Target, gas vesicle protein GvpG from Oscillatoriales: MERVLKNFEYTIQKGINNQMPLESKLILLGQIHYAMERGDLTIKEAEKLEERLGIGLKNYQREMEYAVFGELEEEE

Starting design, a 71-residue minibinder: PSELERAHELLLRAINEFAESIRERIEELGEKGMSPEKVERLKSKLDAAIAEAEEEAARALELVKAELAAQ

Predicted starting complex, target first:
Amino acid sequence: MERVLKNFEYTIQKGINNQMPLESKLILLGQIHYAMERGDLTIKEAEKLEERLGIGLKNYQREMEYAVFGELEEEE
Amino acid sequence: PSELERAHELLLRAINEFAESIRERIEELGEKGMSPEKVERLKSKLDAAIAEAEEEAARALELVKAELAAQ
Repeated sequence: MERVLKNFEYTIQKGINNQMPLESKLILLGQIHYAMERGDLTIKEAEKLEERLGIGLKNYQREMEYAVFGELEEEE
Repeated sequence: PSELERAHELLLRAINEFAESIRERIEELGEKGMSPEKVERLKSKLDAAIAEAEEEAARALELVKAELAAQ
């Protein structure tokens, strides 16, 4: 049902517009995956929603890389 | 498993995948001639970065639990 996808799209856009905190993004991420496992979303739809969510996973990756390699970047 | 537990598992899995990628880059630097002392320092920094990321994820989960309980 495309209504599930549209509800997620609306919720994500509203959250982006209101600067949704990481905690809310994590809940929404889990809800998207649960909907995919139930068959309410296709894998491609879930991937699109995750990209729209604009998530803290990339922030975690960047922070970890900087914590480890930040000194090296200064040395070049 | 609940939606919250699923989100936590996904985040921990992602952190572990990021850590493994970084570990491979550190090993590559060692193979390219970085001193063993600097390699060990980077590995120590990776361990600390993993711990910090996991702590941040756990704190985020606890804040969400508190918000849901307040409903």

The site is a helical surface of the target, running from L22 to E37 and from L57 to E75. It mixes hydrophobic and aromatic side chains with several glutamates. All structures and binding effects here are computed predictions, not measurements.

Each round makes mutations in the binder's two helices, starting from the best design so far and comparing against it. Mutations carry forward only where stated.

## Round 1

Problem: The starting design has no reliable binding pose. What follows from F to I at position 18 and I to L at position 50?

Solution: The pair ranks better and is kept. Binder I18, in helix 1, rests against target Q61, while binder L50, in helix 2, grazes target M64. Either may improve the fit.

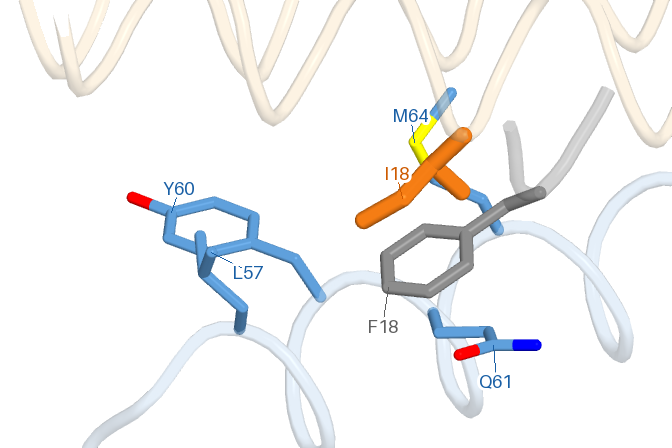
F (gray) to I (orange) at position 18, with target L57, Y60, Q61 and M64 in blue. In every panel, a dashed line is a polar contact in that particular model; the discussion ignores those that don't recur across predictions.

## Round 2

Problem: Binder A7 lies against target G30 and Q31, and binder A19 grazes target M64. How do A to F at position 7 and A to Y at position 19 fare?

Solution: They come out far behind in the prediction. No reliable pose remains, perhaps because one or both rings lack room.

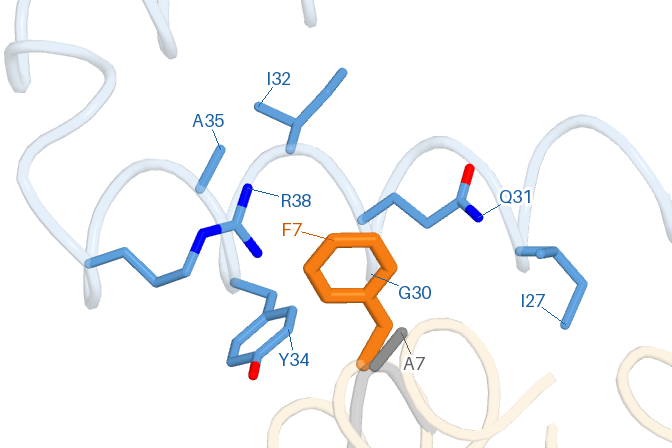
A to F at position 7, overlaid on the earlier pose beside target G30, Q31 and Y34.

## Round 3

Problem: Binder R6 packs and hydrogen-bonds with target Y34, and binder K38 meets target L72. What about R to A at position 6 with K to E at position 38?

Solution: Both are predicted to be tolerated. Binder A6 keeps the packing without the hydrogen bond, and binder E38 only brushes target L72, so neither original side chain seems essential.

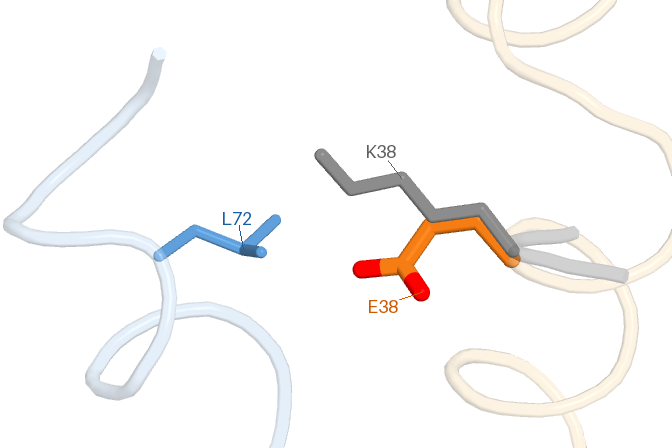
K to E at position 38, beside target L72.

## Round 4

Problem: Binder I22 contacts target M64, E65, V68 and F69, sharing the last two with binder I26. What happens with I to T at position 22 and I to F at position 26?

Solution: The design ranks far worse and has no dependable pose. Polar threonine, bulky phenylalanine or both may disrupt this largely hydrophobic patch.

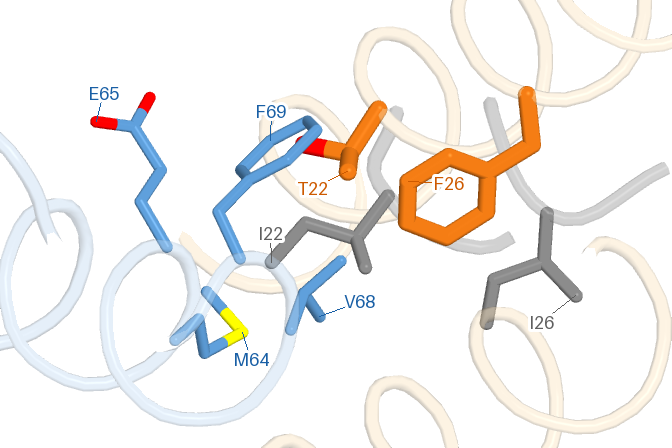
I to T at position 22 and I to F at position 26, near target M64, E65, V68 and F69.

## Round 5

Problem: Against that same patch, what does I to M at position 22 do alone?

Solution: It is predicted to be damaging, and the pose becomes uncertain. Methionine is also hydrophobic, so isoleucine's compact, branched shape probably matters.

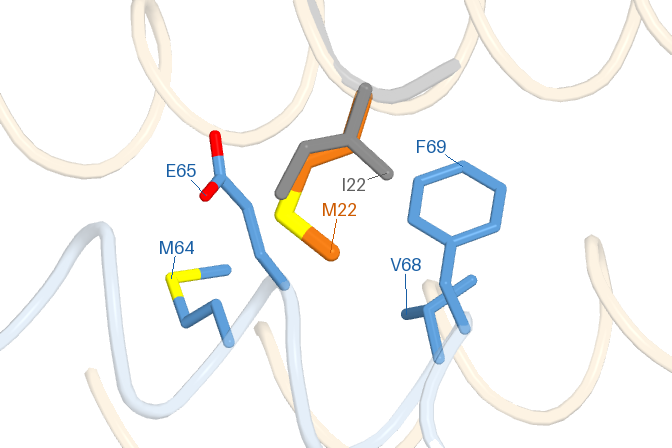
I to M at position 22, overlaid on the earlier pose beside target M64, E65, V68 and F69.

## Round 6

Problem: Binder E3 leans on target Y34, and binder K38 on target L72. How do E to V at position 3 and K to R at position 38 compare?

Solution: They rank worse. Without a trustworthy pose, contacts cannot show which mutation is responsible.

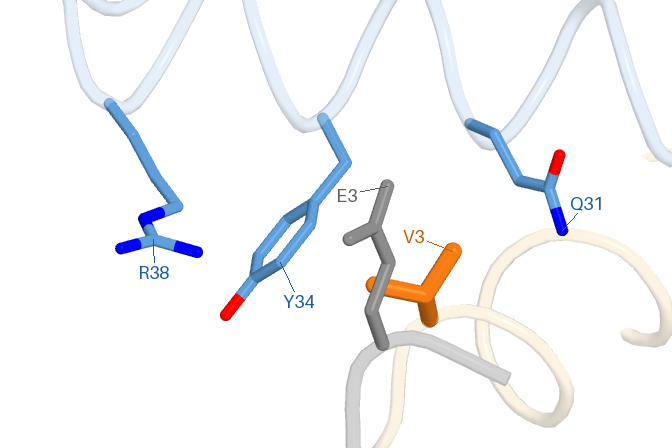
E to V at position 3, near target Q31, Y34 and R38.

## Round 7

Problem: Binder A60, in helix 2, nestles against target E23, L26 and I27. What does A to R at position 60 bring?

Solution: It comes out behind in the prediction. The arginine hydrogen-bonds to target Y60 and the backbone of target I55, but helix 1 contacts rearrange, suggesting that its bulk displaces the binder.

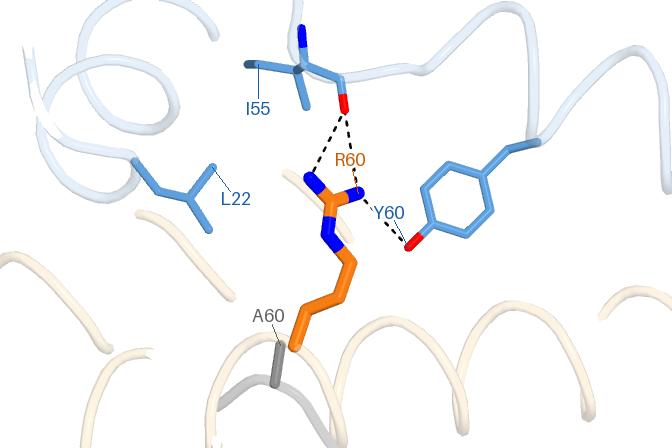
A to R at position 60 near target L22, I55 and Y60, with the earlier binder overlaid on the new pose.

## Round 8

Problem: Binder I22 sits among target M64, E65, V68 and F69. What about I to V at position 22?

Solution: The ranking holds about level. Valine reaches only target V68 and F69, but its branched hydrophobic shape apparently suffices.

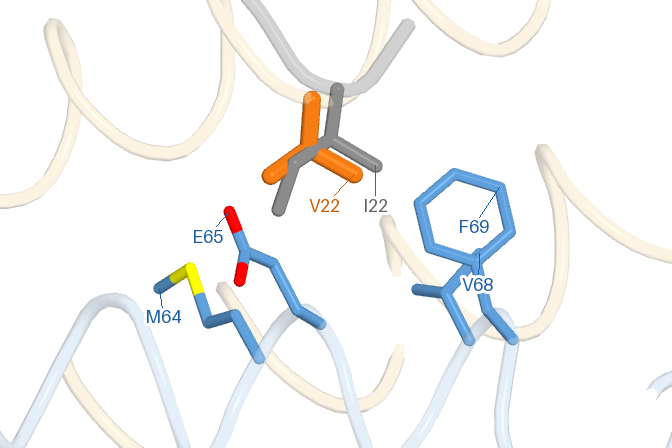
I to V at position 22, with target M64, E65, V68 and F69.

## Round 9

Problem: Binder A53, in helix 2, touches target Y60. What follows from A to I at position 53?

Solution: It comes out far ahead in the prediction and is kept. Isoleucine spans target Y60, E63 and M64, probably filling space that alanine leaves empty. Among other shifts, binder R6 gains a salt bridge to target E37.

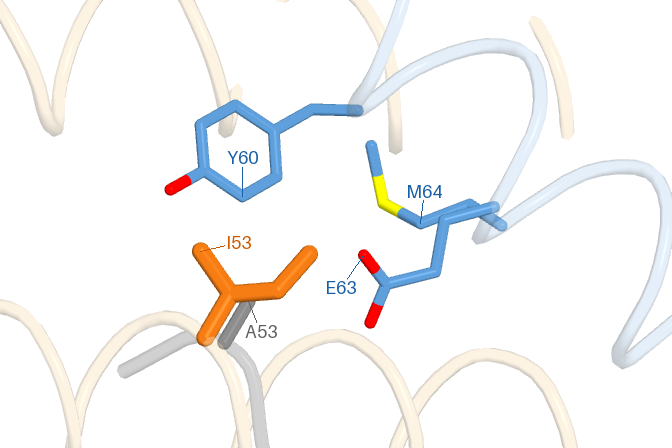
A to I at position 53, with target Y60, E63 and M64.

## Round 10

Problem: Binder A7 now rests on target G30. How does A to G at position 7 fare?

Solution: It is predicted to be advantageous and joins the best design so far. Glycine only skims target G30 and Y34. Removing the methyl group may ease a tight approach between helices.

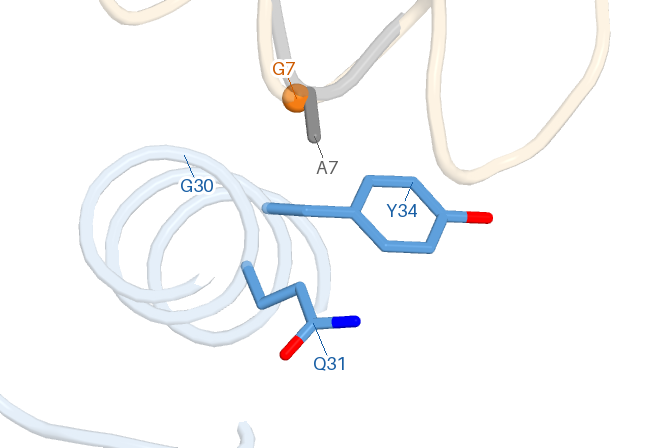
A to G at position 7, with target G30, Q31 and Y34.

## Round 11

Problem: Binder L10 lies across target H33, Y34 and E37. What does L to H at position 10 do?

Solution: This variant ranks worse. Histidine loses target H33, and binder R6 loses its salt bridge to target E37. Nonpolar leucine likely fits these rings more snugly.

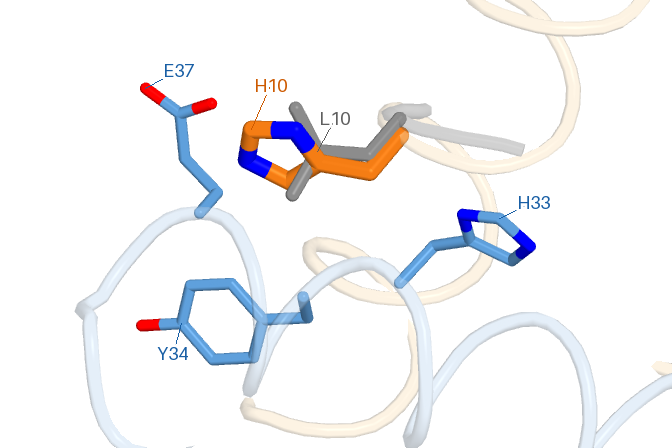
L to H at position 10, with target H33, Y34 and E37.

## Round 12

Problem: Binder L63, late in helix 2, contacts target E23. What about L to E at position 63?

Solution: The mutation is predicted to be tolerated. The contact persists despite the neighboring negative charges, perhaps because solvent screens them at the interface's edge.

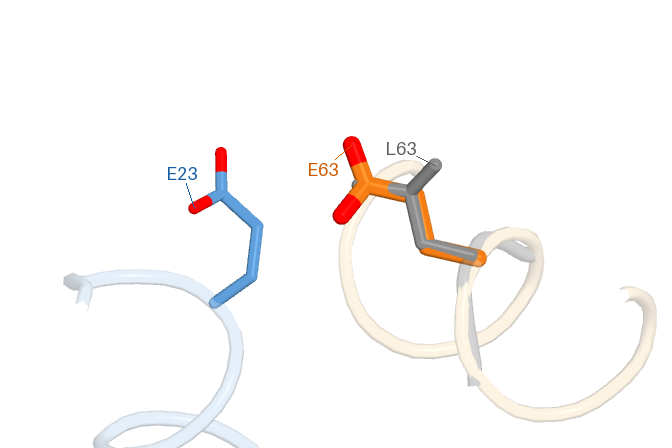
L to E at position 63, beside target E23.

## Round 13

Problem: Binder I22 contacts target M64, E65 and F69, while binder E56 grazes target L22 and L26. What comes of I to H at position 22 with E to I at position 56?

Solution: The pair is predicted to be very damaging. Histidine keeps those partners and the new isoleucine packs against both leucines, but binder I18 loses target M64 and binder I26 loses target V68. A polar ring may suit position 22 poorly, though neither mutation is tested alone.

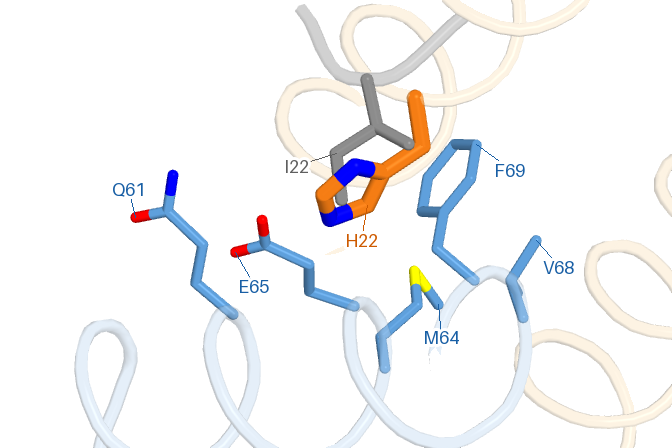
I to H at position 22, near target M64, E65, V68 and F69.

## Round 14

Problem: Binder L11 meets target L29. How does L to Y at position 11 compare?

Solution: It ranks far worse. Tyrosine reaches target L22, L26, I55 and L57 and hydrogen-bonds to target Y60, but binder E3 and L10 both lose target Y34. The large ring seems to push helix 1 out of place.

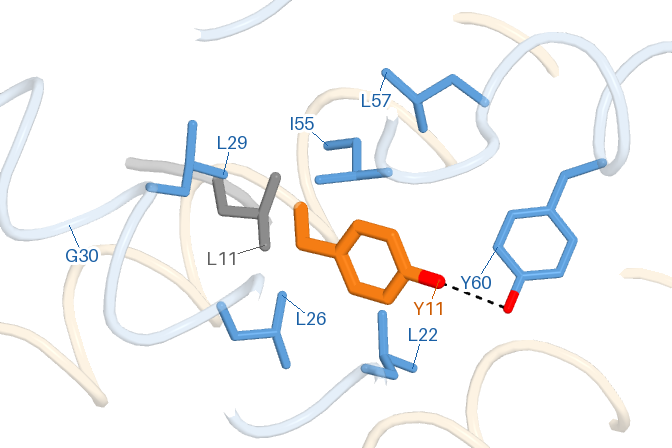
L to Y at position 11, among target L22, L26, L29, I55, L57 and Y60.

## Round 15

Problem: Binder I26 covers target V68 and F69, and binder L61 brushes target I27. What about I to A at position 26 with L to M at position 61?

Solution: They come out about even in the prediction. Alanine only grazes target F69, while methionine settles against target I27 and binder I22 regains target V68, possibly compensating.

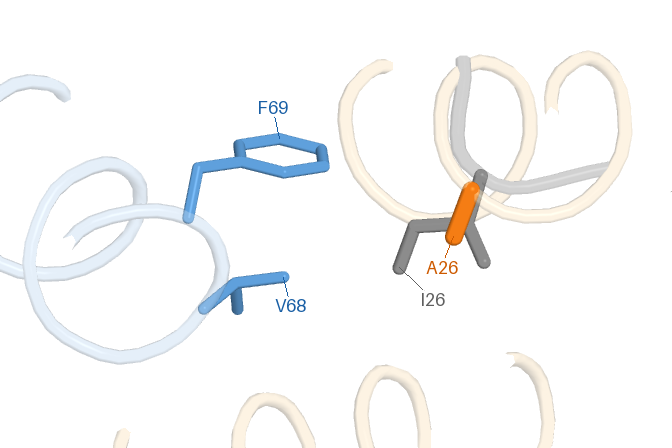
I to A at position 26, with target V68 and F69.

## Round 16

Problem: Binder A60 still faces target E23, L26 and I27. What does A to Y at position 60 bring?

Solution: The prediction puts it far behind. Tyrosine contacts target L22 and hydrogen-bonds to target E23, but binder L10 and L11 lose contacts. As with arginine, bulk here probably shifts the binder.

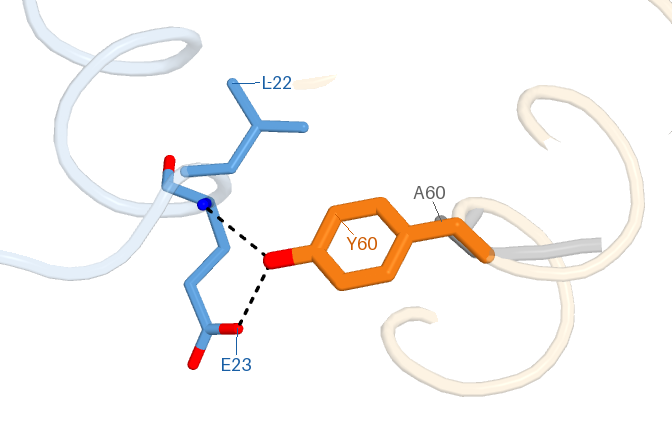
A to Y at position 60 near target L22 and E23, with the earlier binder overlaid on the new pose.

## Round 17

Problem: Binder K38 touches target L72 and now forms a salt bridge with target E75. What does K to R at position 38 do alone?

Solution: The ranking hardly moves, although arginine only skims both partners. This points to the position 3 mutation as the liability in round 6, though the surrounding design differs.

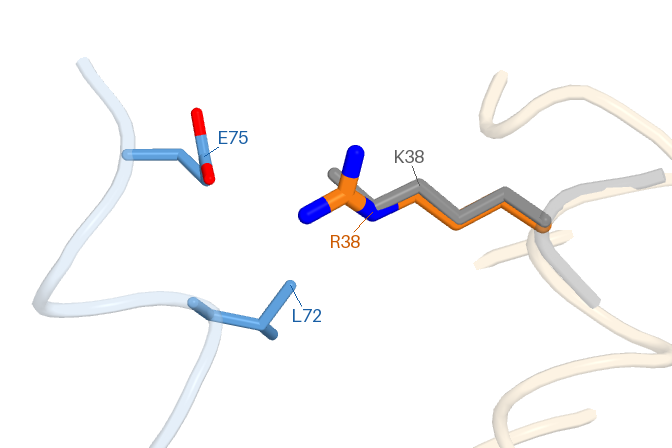
K to R at position 38, with target L72 and E75.

## Round 18

Problem: Binder L4 contacts target I27, and binder L11 contacts target L29. How do L to M at position 4 and L to V at position 11 fare?

Solution: Together they are predicted to be tolerated. Both contacts persist and valine adds target H33, suggesting that moderately sized hydrophobic residues suffice.

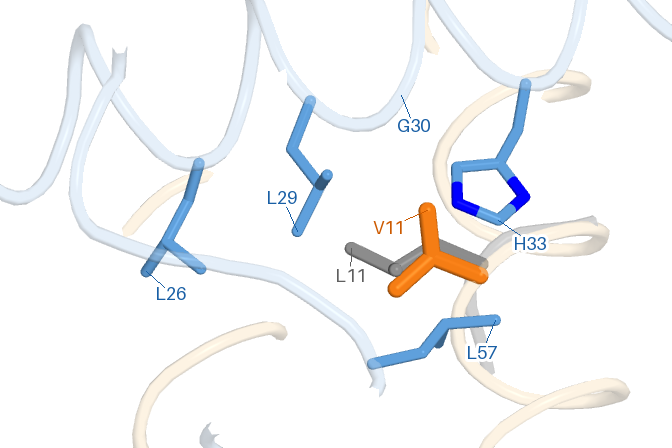
L to V at position 11, near target L26, L29 and H33.

## Round 19

Problem: Binder R25 pairs with target E65 and leans on target F69, as binder K38 does with target E75 and L72. What about R to K at position 25 with K to F at position 38?

Solution: The design ranks about the same. Binder K25 keeps only the salt bridge, and binder F38 finds no lasting partner, so the lost contacts appear dispensable.

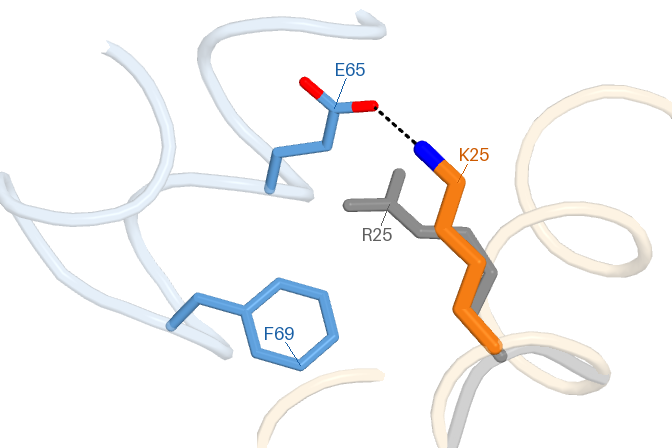
R to K at position 25, with target E65 and F69.

## What the predictions favor

The best design overall, from round 10: PSELERGHELLLRAINEIAESIRERIEELGEKGMSPEKVERLKSKLDAALAEIEEEAARALELVKAELAAQ

It ranks far better than the start and has a confidently predicted interface. It carries A to G at position 7, F to I at position 18, I to L at position 50 and A to I at position 53.

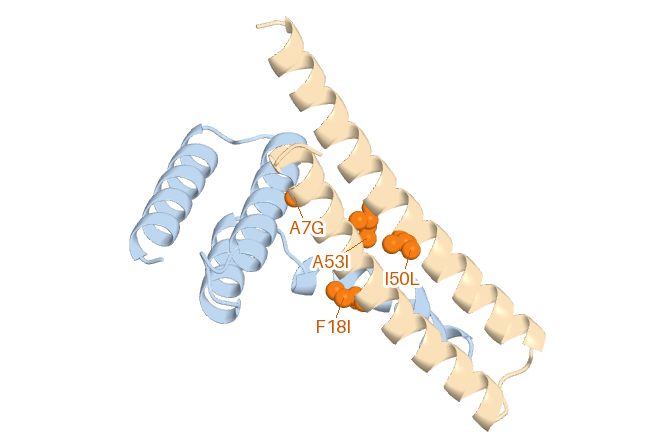
The final complex, with the target pale blue, the binder pale orange and side chains that differ from the start as orange spheres.

The predictions favor a hydrophobic core over target Y60, M64 and F69. Binder position 53 gains strongly from isoleucine, and position 22 prefers branched isoleucine or valine, with binder I18 packing alongside. Toward the other end, they favor leucine at position 10 against target H33 and Y34, a modest aliphatic residue at position 11, and probably glutamate at position 3.

Close approaches call for small residues: glycine at binder position 7, opposite target G30, and alanine at position 60. Binder positions 6, 38 and 63 are more forgiving, even of changes in charge.

The changes to avoid are bulk at position 60, tyrosine at 11, histidine at 10 and methionine at 22, and probably also polar residues at 22 and a ring at 7. In these models, extra hydrogen bonds do not make up for disturbed packing elsewhere.